# Improving a minibinder against a Nocardiaceae helix-turn-helix regulator, variant by variant

The target is a helix-turn-helix transcriptional regulator from Nocardiaceae.

Target sequence: MSRPVRSAVQYLERNAGTRPTLTGAAAEAHLSPSRLTHLFTQEVGIPFRRYGLWVRLRAVAEHVAAGSDLTRAAVAAGFSDSAHLSRVFKRNFGLTPSALLGMTVDSDAWPTGGPTGADPA
Starting minibinder, the first parent: MFRLLRRVIRALLRRFRRARASGGGSRRSRRRLFKYLLIIIIFLGKQVAFPLDRDDDDDDELAEFFQLMKEIWELMKKIFREMARQAR

The two are predicted to dock like this:
């Protein structure tokens, strides 16, 4: 993986909560935004914007697993608010994070820290 | 290390397909697969930060990591869209 693309991946990973930009990543990599997006897709196999979204969604999952509500998790992960997270999430996955969590919280907690006997089998 | 994760992800894919094929693939089974996927996503994120900051950033290891991320992303889309369809 080339040094400019490595720099861009590091930029996205380090700036999840501060809303990283293609322009900022390109400046750090000393490339035009257009050339960075091409090289990033070629070398990483995932478009730059989708990788950035992946990092932010992972951050939301980590905050929710730690006990944060979706509003706090969204802001901590670099979304402007929980509505912004919900629109982006629904566009990509077909349901809101709130609906998804309702399906998982109803009968089963997260795999860790649940009550004893959470799995009868 | 990343090879074990790839094996786990592919096993989850097979289980997801079997749950669909059986027609009795319950909402419980799909929620369990989602929980496992979330654990893998969080754990995998920690593994990315480690190789990028150290001198053991082998090109082969990073390529395997990115391929796993691509596969996880596609699996997550399939699972979540299916859960959305069944929730209607």
């Amino acid at each position: 993986m080339s040094r400019p693309v490595r720099s861009a991946v590091q930029y996205l990973e380090r700036n999840a909560g501060t809303r990283p930009t293609l322009t900022g990543a390109a400046a750090e990599a000393h490339l035009s935004p257009s050339r960075l997006t091409h090289l990033f897709t070629q070398e990483v196999g995932i478009p730059f914007r989708r990788y950035g979204l992946w990092v932010r969604l992972r951050a939301v999952a980590e905050h929710v697993a730690a006990g944060s509500d979706l509003t706090r998790a969204a802001v901590a992960a670099g979304f402007s608010d929980s509505a912004h997270l919900s629109r982006v999430f629904k566009r990509n996955f077909g349901l809101t994070p709130s609906a998804l969590l309702g399906m998982t919280v109803d009968s089963d907690a997260w795999p860790t820290g649940g009550p004893t006997g959470a799995d009868p089998a | 290390m990343f090879r074990l994760l790839r094996r786990v992800i592919r096993a989850l894919l097979r289980r997801f397909r079997r749950a669909r094929a059986s027609g009795g693939g319950s909402r419980r089974s799909r929620r369990r697969l989602f929980k496992y996927l979330l654990i893998i996503i969080i754990f995998l994120g920690k593994q990315v930060a480690f190789p990028l900051d150290r001198d053991d950033d082998d090109d082969d290891e990073l390529a395997e990591f990115f391929q796993l991320m691509k596969e996880i992303w596609e699996l997550m889309k399939k699972i979540f869209r299916e859960m959305a369809r069944q929730a209607r």

Nothing here was measured: the structures are predicted, and each binding effect was judged from the modelled complex and its interface scores.

## 1. p.Asp57Trp, p.Leu62Trp, p.Phe66Asn, p.Lys77Ile

In the parent, loop residue Asp57 had no steady contact, and Leu62, in helix 3, only grazed the target's Met1 and Arg6. Phe66, also in helix 3, packed on the target's Met1, Val44 and Tyr51. Lys77, further along, lay against Phe93 but close to the like-charged Arg50.

This variant was predicted to diminish binding, so the parent stayed. The model settled on no reliable pose, so no new contacts can be read. One likely factor is Phe66Asn, which put a small polar amide where an aromatic ring had covered largely nonpolar surface.

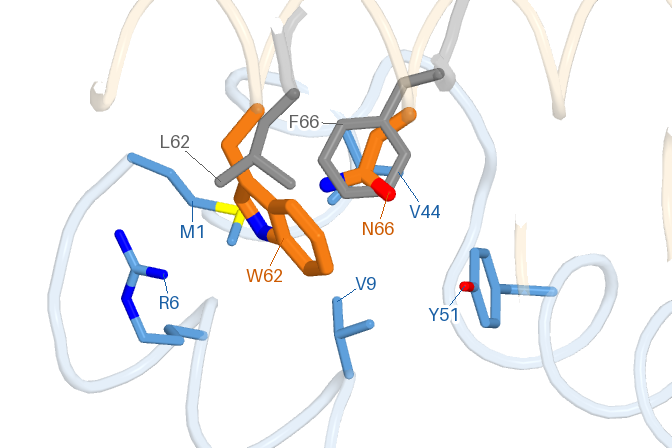
p.Phe66Asn and p.Leu62Trp laid onto the earlier design's pose, with old side chains gray, new ones orange and the target's Met1, Arg6, Val9, Val44 and Tyr51 blue. Throughout, dashed lines are the polar contacts of just the one model drawn; the text counts only contacts that most of the models share.

## 2. p.Leu38Met, p.Gly45Pro, p.Phe80Tyr

Leu38 and Gly45 sit in helix 2; the first packed on the target's Trp110, and the second made only slight contact with Arg58. Phe80, in helix 3, packed on the target's Phe89, Phe93 and Leu100.

By the model, the variant was less likely to bind, and the parent was kept. Again the docking was too uncertain to give contacts. Proline tends to disturb a helix when placed inside one, so Gly45Pro may have contributed, though the replacements were not separated.

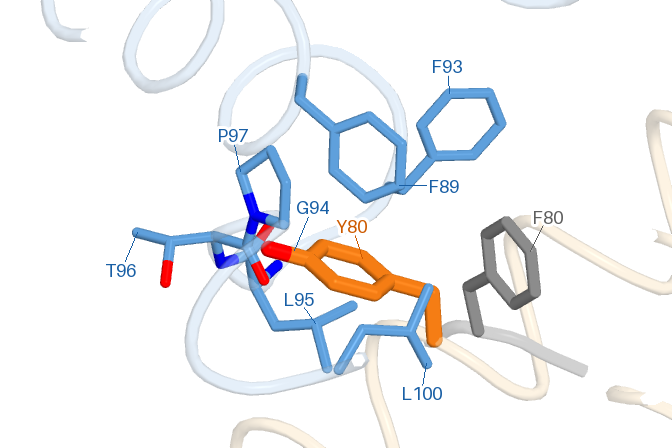
p.Phe80Tyr laid onto the earlier design's pose, near the target's Phe89, Phe93, Leu95 and Leu100.

## 3. p.Arg30Thr, p.Phe34Leu, p.Lys77Gln

Arg30, in helix 2, had no steady contact. Phe34, in the same helix, packed on the target's Leu100 and Thr104. Lys77 still lay on Phe93, near Arg50.

This variant was predicted to boost binding and became the new parent. Gln77 kept its packing on Phe93 and its side chain hydrogen-bonded to the backbone of Asn92, while Leu34 touched its neighbors more lightly than Phe34 had. Elsewhere, the binder's Pro51 backbone bonded to the target's Arg6, Phe66 reached Val9 and Met76 reached Trp54. Removing a positive charge near Arg50 probably helped, but the share of each replacement is unknown.

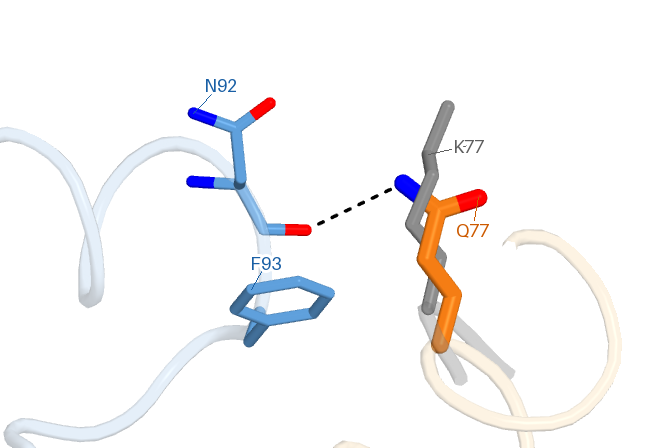
p.Lys77Gln beside the target's Asn92 and Phe93.

## 4. p.Ile41Met, p.Trp73Arg

Ile41, in helix 2, packed on the target's Trp54 and Arg58. Trp73, in helix 3, lay across Arg50, Leu53, Trp54, Leu57, Asn92 and Phe93.

The pair was predicted to destabilize the complex severely, and the parent stood. No dependable pose emerged. Trp73Arg is the likelier culprit, since it exchanged a broad aromatic surface for a positive charge near the target's own Arg50.

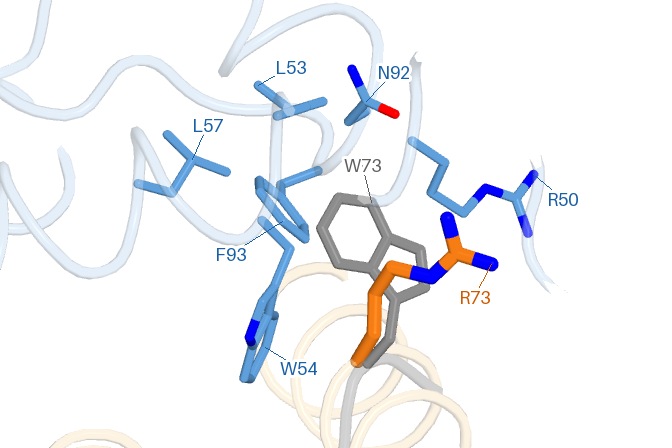
p.Trp73Arg laid onto the earlier design's pose, among the target's Arg50, Leu53, Trp54, Leu57, Asn92 and Phe93.

## 5. p.Ile39Ala, p.Val48Ile, p.Phe66Leu, p.Met69Leu

In helix 2, Ile39 brushed the target's Pro111 and Val48 packed on Glu13. In helix 3, Phe66 covered Met1, Val9, Val44 and Tyr51, while Met69 covered Ile46, Tyr51 and Trp54.

A large loss of binding was predicted, leaving the parent in place. The model could not place this variant with confidence either. Leu66 is still nonpolar but lacks the aromatic ring, which may have left that patch less well filled; the other replacements could also have mattered.

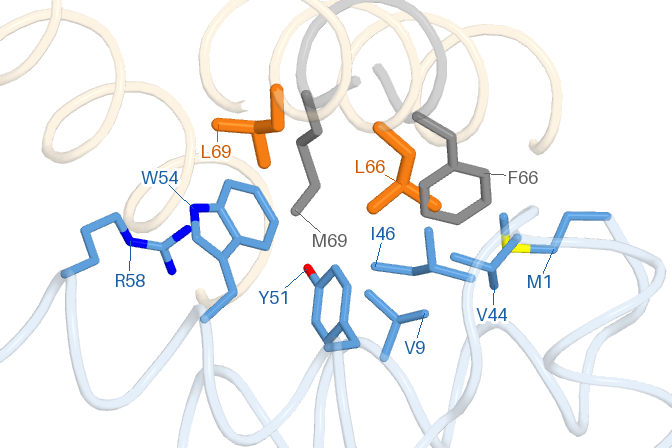
p.Phe66Leu and p.Met69Leu near the target's Met1, Val9, Val44, Ile46, Tyr51 and Trp54.

## 6. p.Lys35Gln, p.Asp56Thr, p.Asp59Asn, p.Leu62Ile

Lys35, in helix 2, made slight contact with the target's Ala109. In the loop, Asp56 came near Arg6, and the side chain of Asp59 hydrogen-bonded to the backbone of Met1. Leu62, in helix 3, skimmed Met1 and Arg6.

Binding was predicted to diminish greatly, and the parent was unchanged. With no trustworthy pose, the cause stays open. Two acidic side chains were neutralized close to the target's positive Arg6, which may have weakened the attraction there.

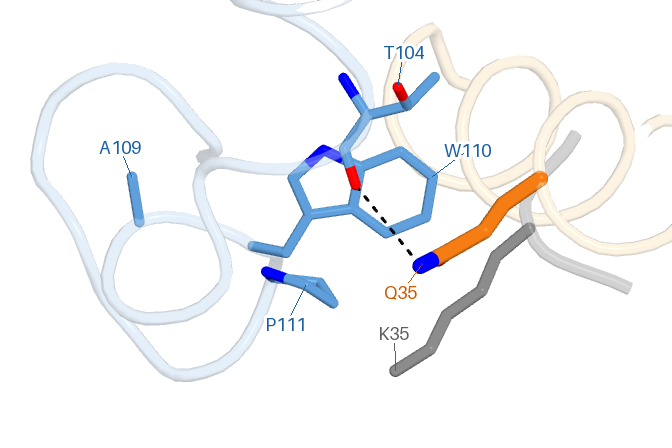
p.Lys35Gln near the target's Thr104, Ala109, Trp110 and Pro111.

## 7. p.Arg17Glu, p.Asp60Thr, p.Ile72Leu, p.Met83Leu

Arg17, in helix 1, and Asp60, at the start of helix 3, had no steady contacts. Ile72 packed on the target's Trp54, and Met83 on Leu100 and Met103; both are in helix 3.

The model predicted a more stable complex, and this variant became the parent. Leu72 still packed on Trp54, and Leu83 kept Met103 but not Leu100. In helix 2, Arg31 gave up its hydrogen bond to the backbone of Met103, packed on Thr104 and formed a salt bridge with the target's Asp106. That pairing of opposite charges may account for part of the gain.

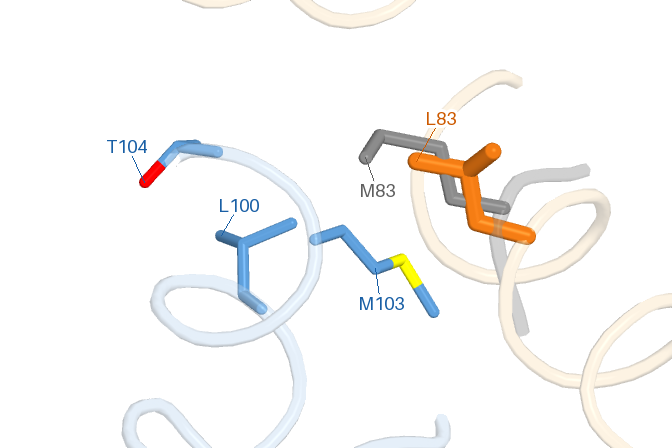
p.Met83Leu near the target's Leu100, Met103 and Thr104.

## 8. p.Arg31Ala, p.Leu38Ile, p.Ile42Glu

All three positions are in helix 2. Arg31 held its salt bridge with the target's Asp106 and packed on Thr104, Leu38 packed on Ala61, and Ile42 packed on Glu62.

This variant was less likely to bind, by the model, so the parent remained. The predicted pose shifted and none of the three new side chains kept a steady contact; Leu34 also came away from Thr104, and Ile41 from Arg58. Alanine cannot replace arginine's charge opposite Asp106, a probable part of the loss.

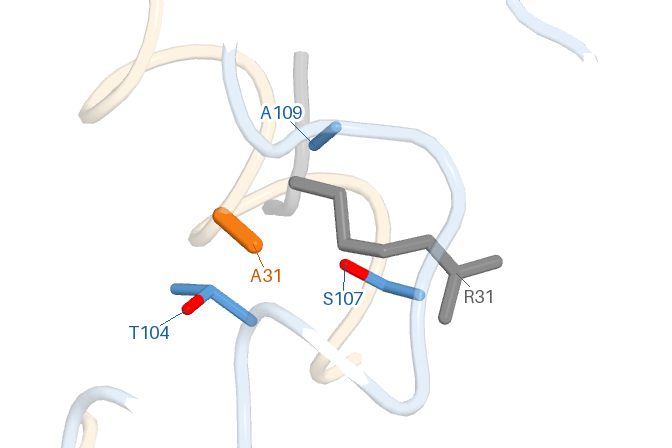
p.Arg31Ala with the old binder laid onto the new pose, near the target's Thr104, Ser107 and Ala109.

## 9. p.Leu38Val, p.Gly45Gln

Leu38 packed on the target's Ala61, and Gly45 barely met Arg58, both from helix 2.

Binding was predicted to diminish, and the parent was retained. Gln45 did gain hydrogen bonds and packing with Arg58 and Glu62, and Lys35 packed on Ala109. Against that, Val38 lost Ala61, Arg31 lost Thr104, Ile42 lost Glu62, and the backbone of Leu52 lost its hydrogen bond to Arg6. Valine's shorter side chain may explain the lost contact at Ala61.

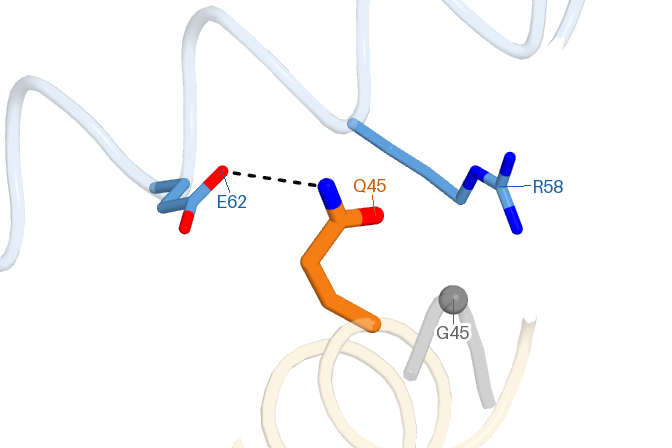
p.Gly45Gln beside the target's Arg58 and Glu62.

## 10. p.Trp73Phe, p.Phe80Arg

Both residues are in helix 3. Trp73 packed on the target's Leu53, Trp54, Leu57, Asn92 and Phe93; Phe80 packed on Phe89, Phe93, Leu95 and Leu100.

The complex was predicted to be strongly destabilized, so the parent held. No convincing pose was found. Arg80 would bring a charge into a distinctly nonpolar cluster, a plausible reason, although Trp73Phe also sacrificed aromatic surface.

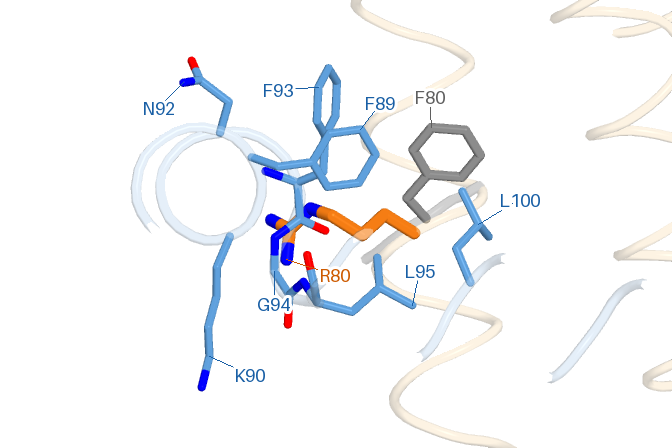
p.Phe80Arg laid onto the earlier design's pose, near the target's Phe89, Phe93, Leu95 and Leu100.

## 11. p.Val8Ala, p.Ile41Met, p.Ala49Asn

Val8, in helix 1, and Ala49, in helix 2, had no steady contacts. Ile41 packed on the target's Trp54 and Arg58.

This variant was predicted to boost binding and was carried forward as the parent. Met41 kept both neighbors and added Leu57, while Ala8 and Asn49 remained without steady contacts. Methionine's longer nonpolar side chain fits that extra reach, but the other replacements may have contributed.

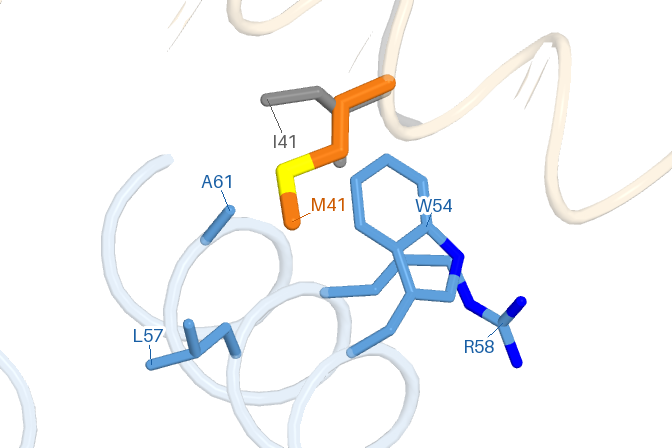
p.Ile41Met near the target's Trp54, Leu57, Arg58 and Ala61.

## 12. p.Leu5Ile, p.Leu38Ile, p.Trp73Arg

Leu5, in helix 1, had no steady contact. Leu38 packed on the target's Ala61, and Trp73 spanned Arg50, Leu53, Trp54, Leu57, Asn92 and Phe93.

A marked drop in binding was predicted, and the parent survived. The pose was unreliable. As before, Arg73 would replace an aromatic surface with a charge that the target's Arg50 should repel.

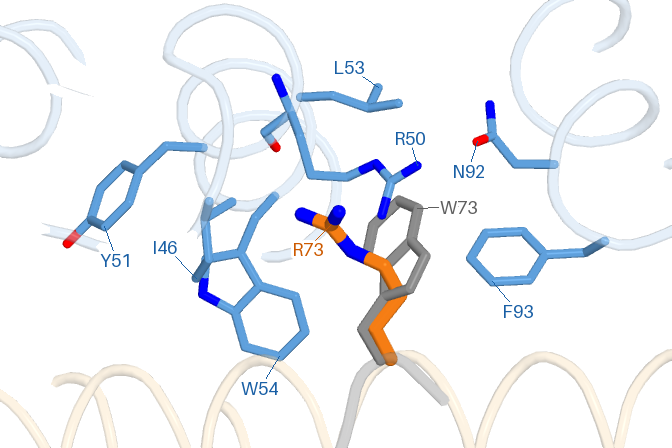
p.Trp73Arg laid onto the earlier design's pose, near the target's Arg50, Leu53, Trp54, Asn92 and Phe93.

## 13. p.Ser22Arg, p.Arg81Gly

Ser22, in helix 1, had no steady contact. In helix 3, Arg81's side chain hydrogen-bonded to the backbone of the target's Asn92; the residue also packed on Phe93 and shared a backbone-to-backbone hydrogen bond with it.

Binding was predicted to stay about the same, so the parent was not replaced. Gly81 only skimmed Phe93, and Gln77 lost its hydrogen bond to the backbone of Asn92. The contacts alone don't explain why these losses cost so little.

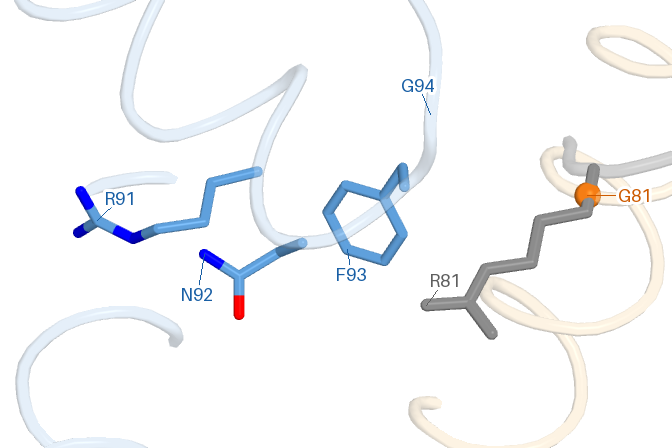
p.Arg81Gly near the target's Arg91, Asn92, Phe93 and Gly94.

## 14. p.Ile42Lys, p.Phe66Asp

Ile42, in helix 2, packed on the target's Glu62. Phe66, in helix 3, covered Met1, Val9, Val44 and Tyr51.

The variant was far less likely to bind, by the model, and the parent stayed put. It had no well-defined pose. Asp66 would set a charge against a mainly nonpolar patch, the likelier problem, though Lys42 was not tested alone.

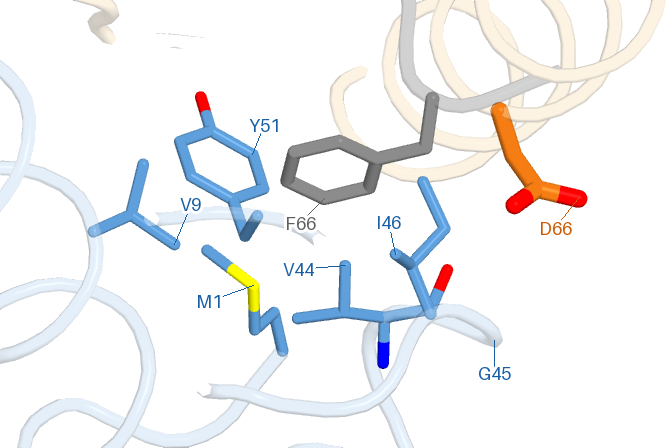
p.Phe66Asp laid onto the earlier design's pose, near the target's Met1, Val9, Val44 and Tyr51.

## 15. p.Arg27Tyr, p.Phe65Arg, p.Phe80Asn

Arg27, in helix 2, formed a salt bridge with the target's Asp106. In helix 3, Phe65 packed on Tyr51, and Phe80 on Phe89, Phe93, Leu95 and Leu100.

The prediction was a heavily destabilized complex, with the parent unchanged. The new contacts could not be resolved. Asn80 is smaller and polar, a poor match for that nonpolar cluster, but the other two replacements also disturbed contacts.

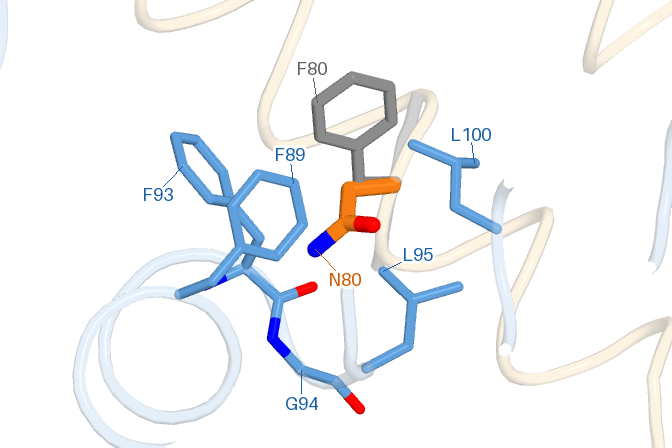
p.Phe80Asn laid onto the earlier design's pose, near the target's Phe89, Phe93, Leu95 and Leu100.

## 16. p.Leu52Val, p.Asp55Glu, p.Met69Phe, p.Arg81Phe

Leu52, in helix 2, packed on the target's Val9, Gln10 and Glu13, and its backbone hydrogen-bonded to Gln10. Loop residue Asp55 grazed Arg3. Met69 packed on Ile46, Tyr51 and Trp54, and Arg81 held Asn92 and Phe93.

This variant was predicted to diminish binding, and the parent stayed. Val52 lost only Glu13, Glu55 grazed Arg6 instead, and Phe69 kept Met69's neighbors. Phe81 packed on Asn92, Phe93 and Gly94, but without the side-chain hydrogen bond. Pro51's backbone bond to Arg6 also disappeared. These modest changes don't single out a cause.

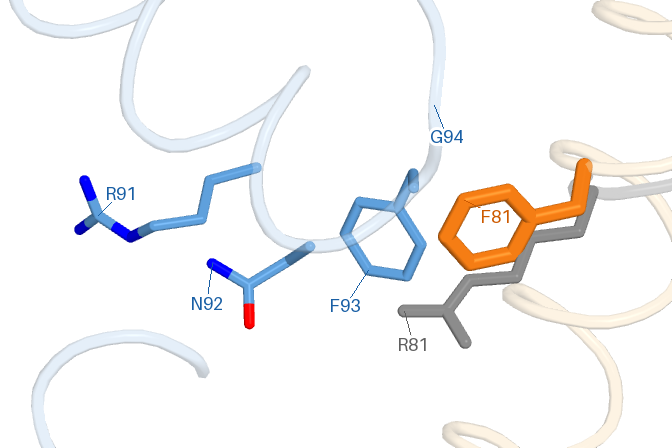
p.Arg81Phe near the target's Arg91, Asn92, Phe93 and Gly94.

## 17. p.Met41Tyr, p.Leu52Glu

In helix 2, Met41 packed on the target's Trp54, Leu57 and Arg58, and Leu52 on Val9, Gln10 and Glu13.

The pair was predicted to weaken binding drastically, so the parent was kept. No firm pose came out. Glu52 would carry a negative charge toward the target's Glu13, which probably hurt; the part played by Tyr41 is unclear.

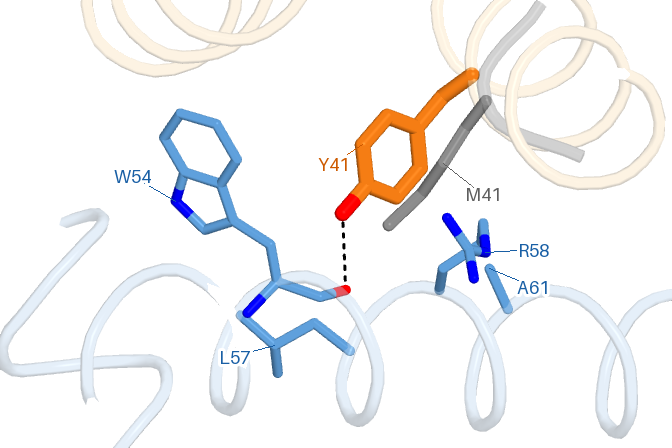
p.Met41Tyr near the target's Trp54, Leu57, Arg58 and Ala61.

## 18. p.Met69Ser, p.Ala87Leu

Both positions are in helix 3. Met69 packed on the target's Ile46, Tyr51 and Trp54, while Ala87 only just met Met103.

The variant was predicted to stabilize the complex and became the parent. Ser69 gave up Ile46 and Tyr51 but packed on Trp54 and hydrogen-bonded to it. Leu87 packed firmly on Met103, and Met41 now reached Ala61. Leucine's larger nonpolar side chain suits Met103, though the two replacements cannot be credited separately.

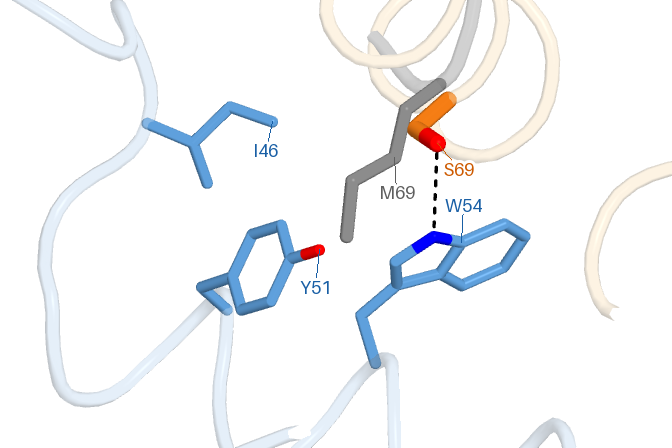
p.Met69Ser near the target's Ile46, Tyr51 and Trp54.

## 19. p.Phe50Arg, p.Asp55Gly

Neither Phe50, in helix 2, nor Asp55, in the loop, had a steady contact in the parent.

The model judged this variant more likely to bind, and it replaced the parent. Arg50 of the binder still touched nothing steadily, and Gly55 merely skimmed the target's Arg6. The contacts therefore give little explanation for the gain.

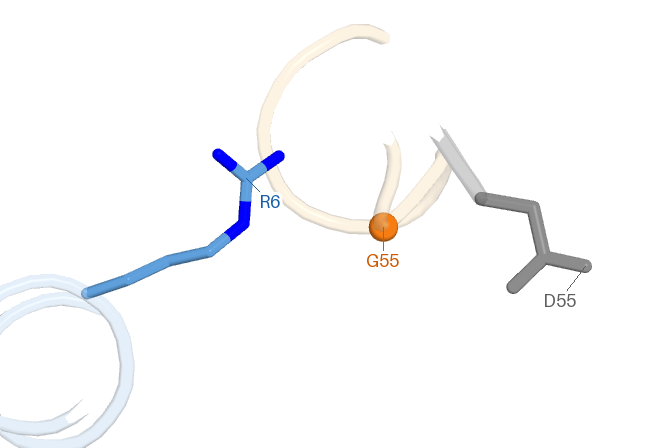
p.Asp55Gly near the target's Arg6.

## The final design

This last variant was the best overall, with a large predicted improvement over the starting design.

Final sequence: MFRLLRRAIRALLRRFERARASGGGSRRSTRRLLKYLLIIMIFLGKQVNRPLDRGDDDDTELAEFFQLSKELWELMQKIFRELARQLR

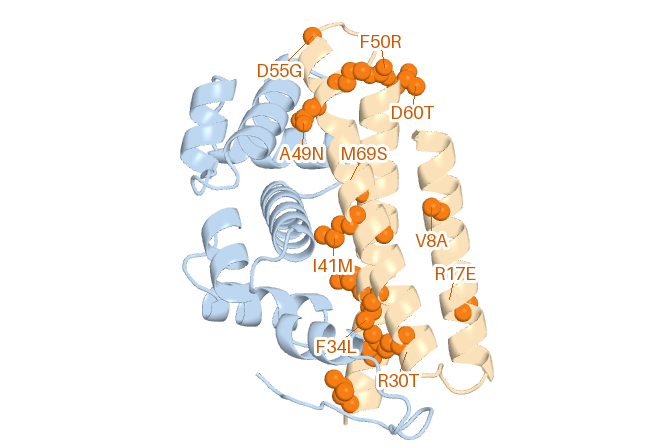
The whole final complex, target pale blue and binder pale orange, with side chains that differ from the start shown as orange spheres.

## What this target wants from a binder

The predictions favor a helix 3 with a nonpolar, aromatic face. Phe66 serves the target's Met1, Val9, Val44 and Tyr51; Trp73 spans Trp54, Leu57 and Phe93; Phe80 fills the cluster of Phe89, Phe93, Leu95 and Leu100. Every replacement tried at these positions came in a losing variant, always with companions, so keeping all three is the safest reading. Leucines at 72, 83 and 87 suit Trp54 and Met103.

In helix 2, a long, flexible nonpolar residue at 41 and leucines at 38 and 52 look favorable. Arg31, and probably Arg27, suit the acidic Asp106. Near Arg50, neutral Gln77 looks better than lysine, while Asp59 is worth keeping beside Met1 and Arg6.

Polarity is not always bad: Ser69 arrived with a predicted gain, whereas leucine and phenylalanine there came in losing variants. Arg81 seems more dispensable than its contacts suggest. Best avoided are charges or small polar groups at 66, 73 and 80, an acidic residue at 52 facing Glu13, and proline within helix 2 at 45. Because replacements were tested in groups, these remain leads rather than proven rules.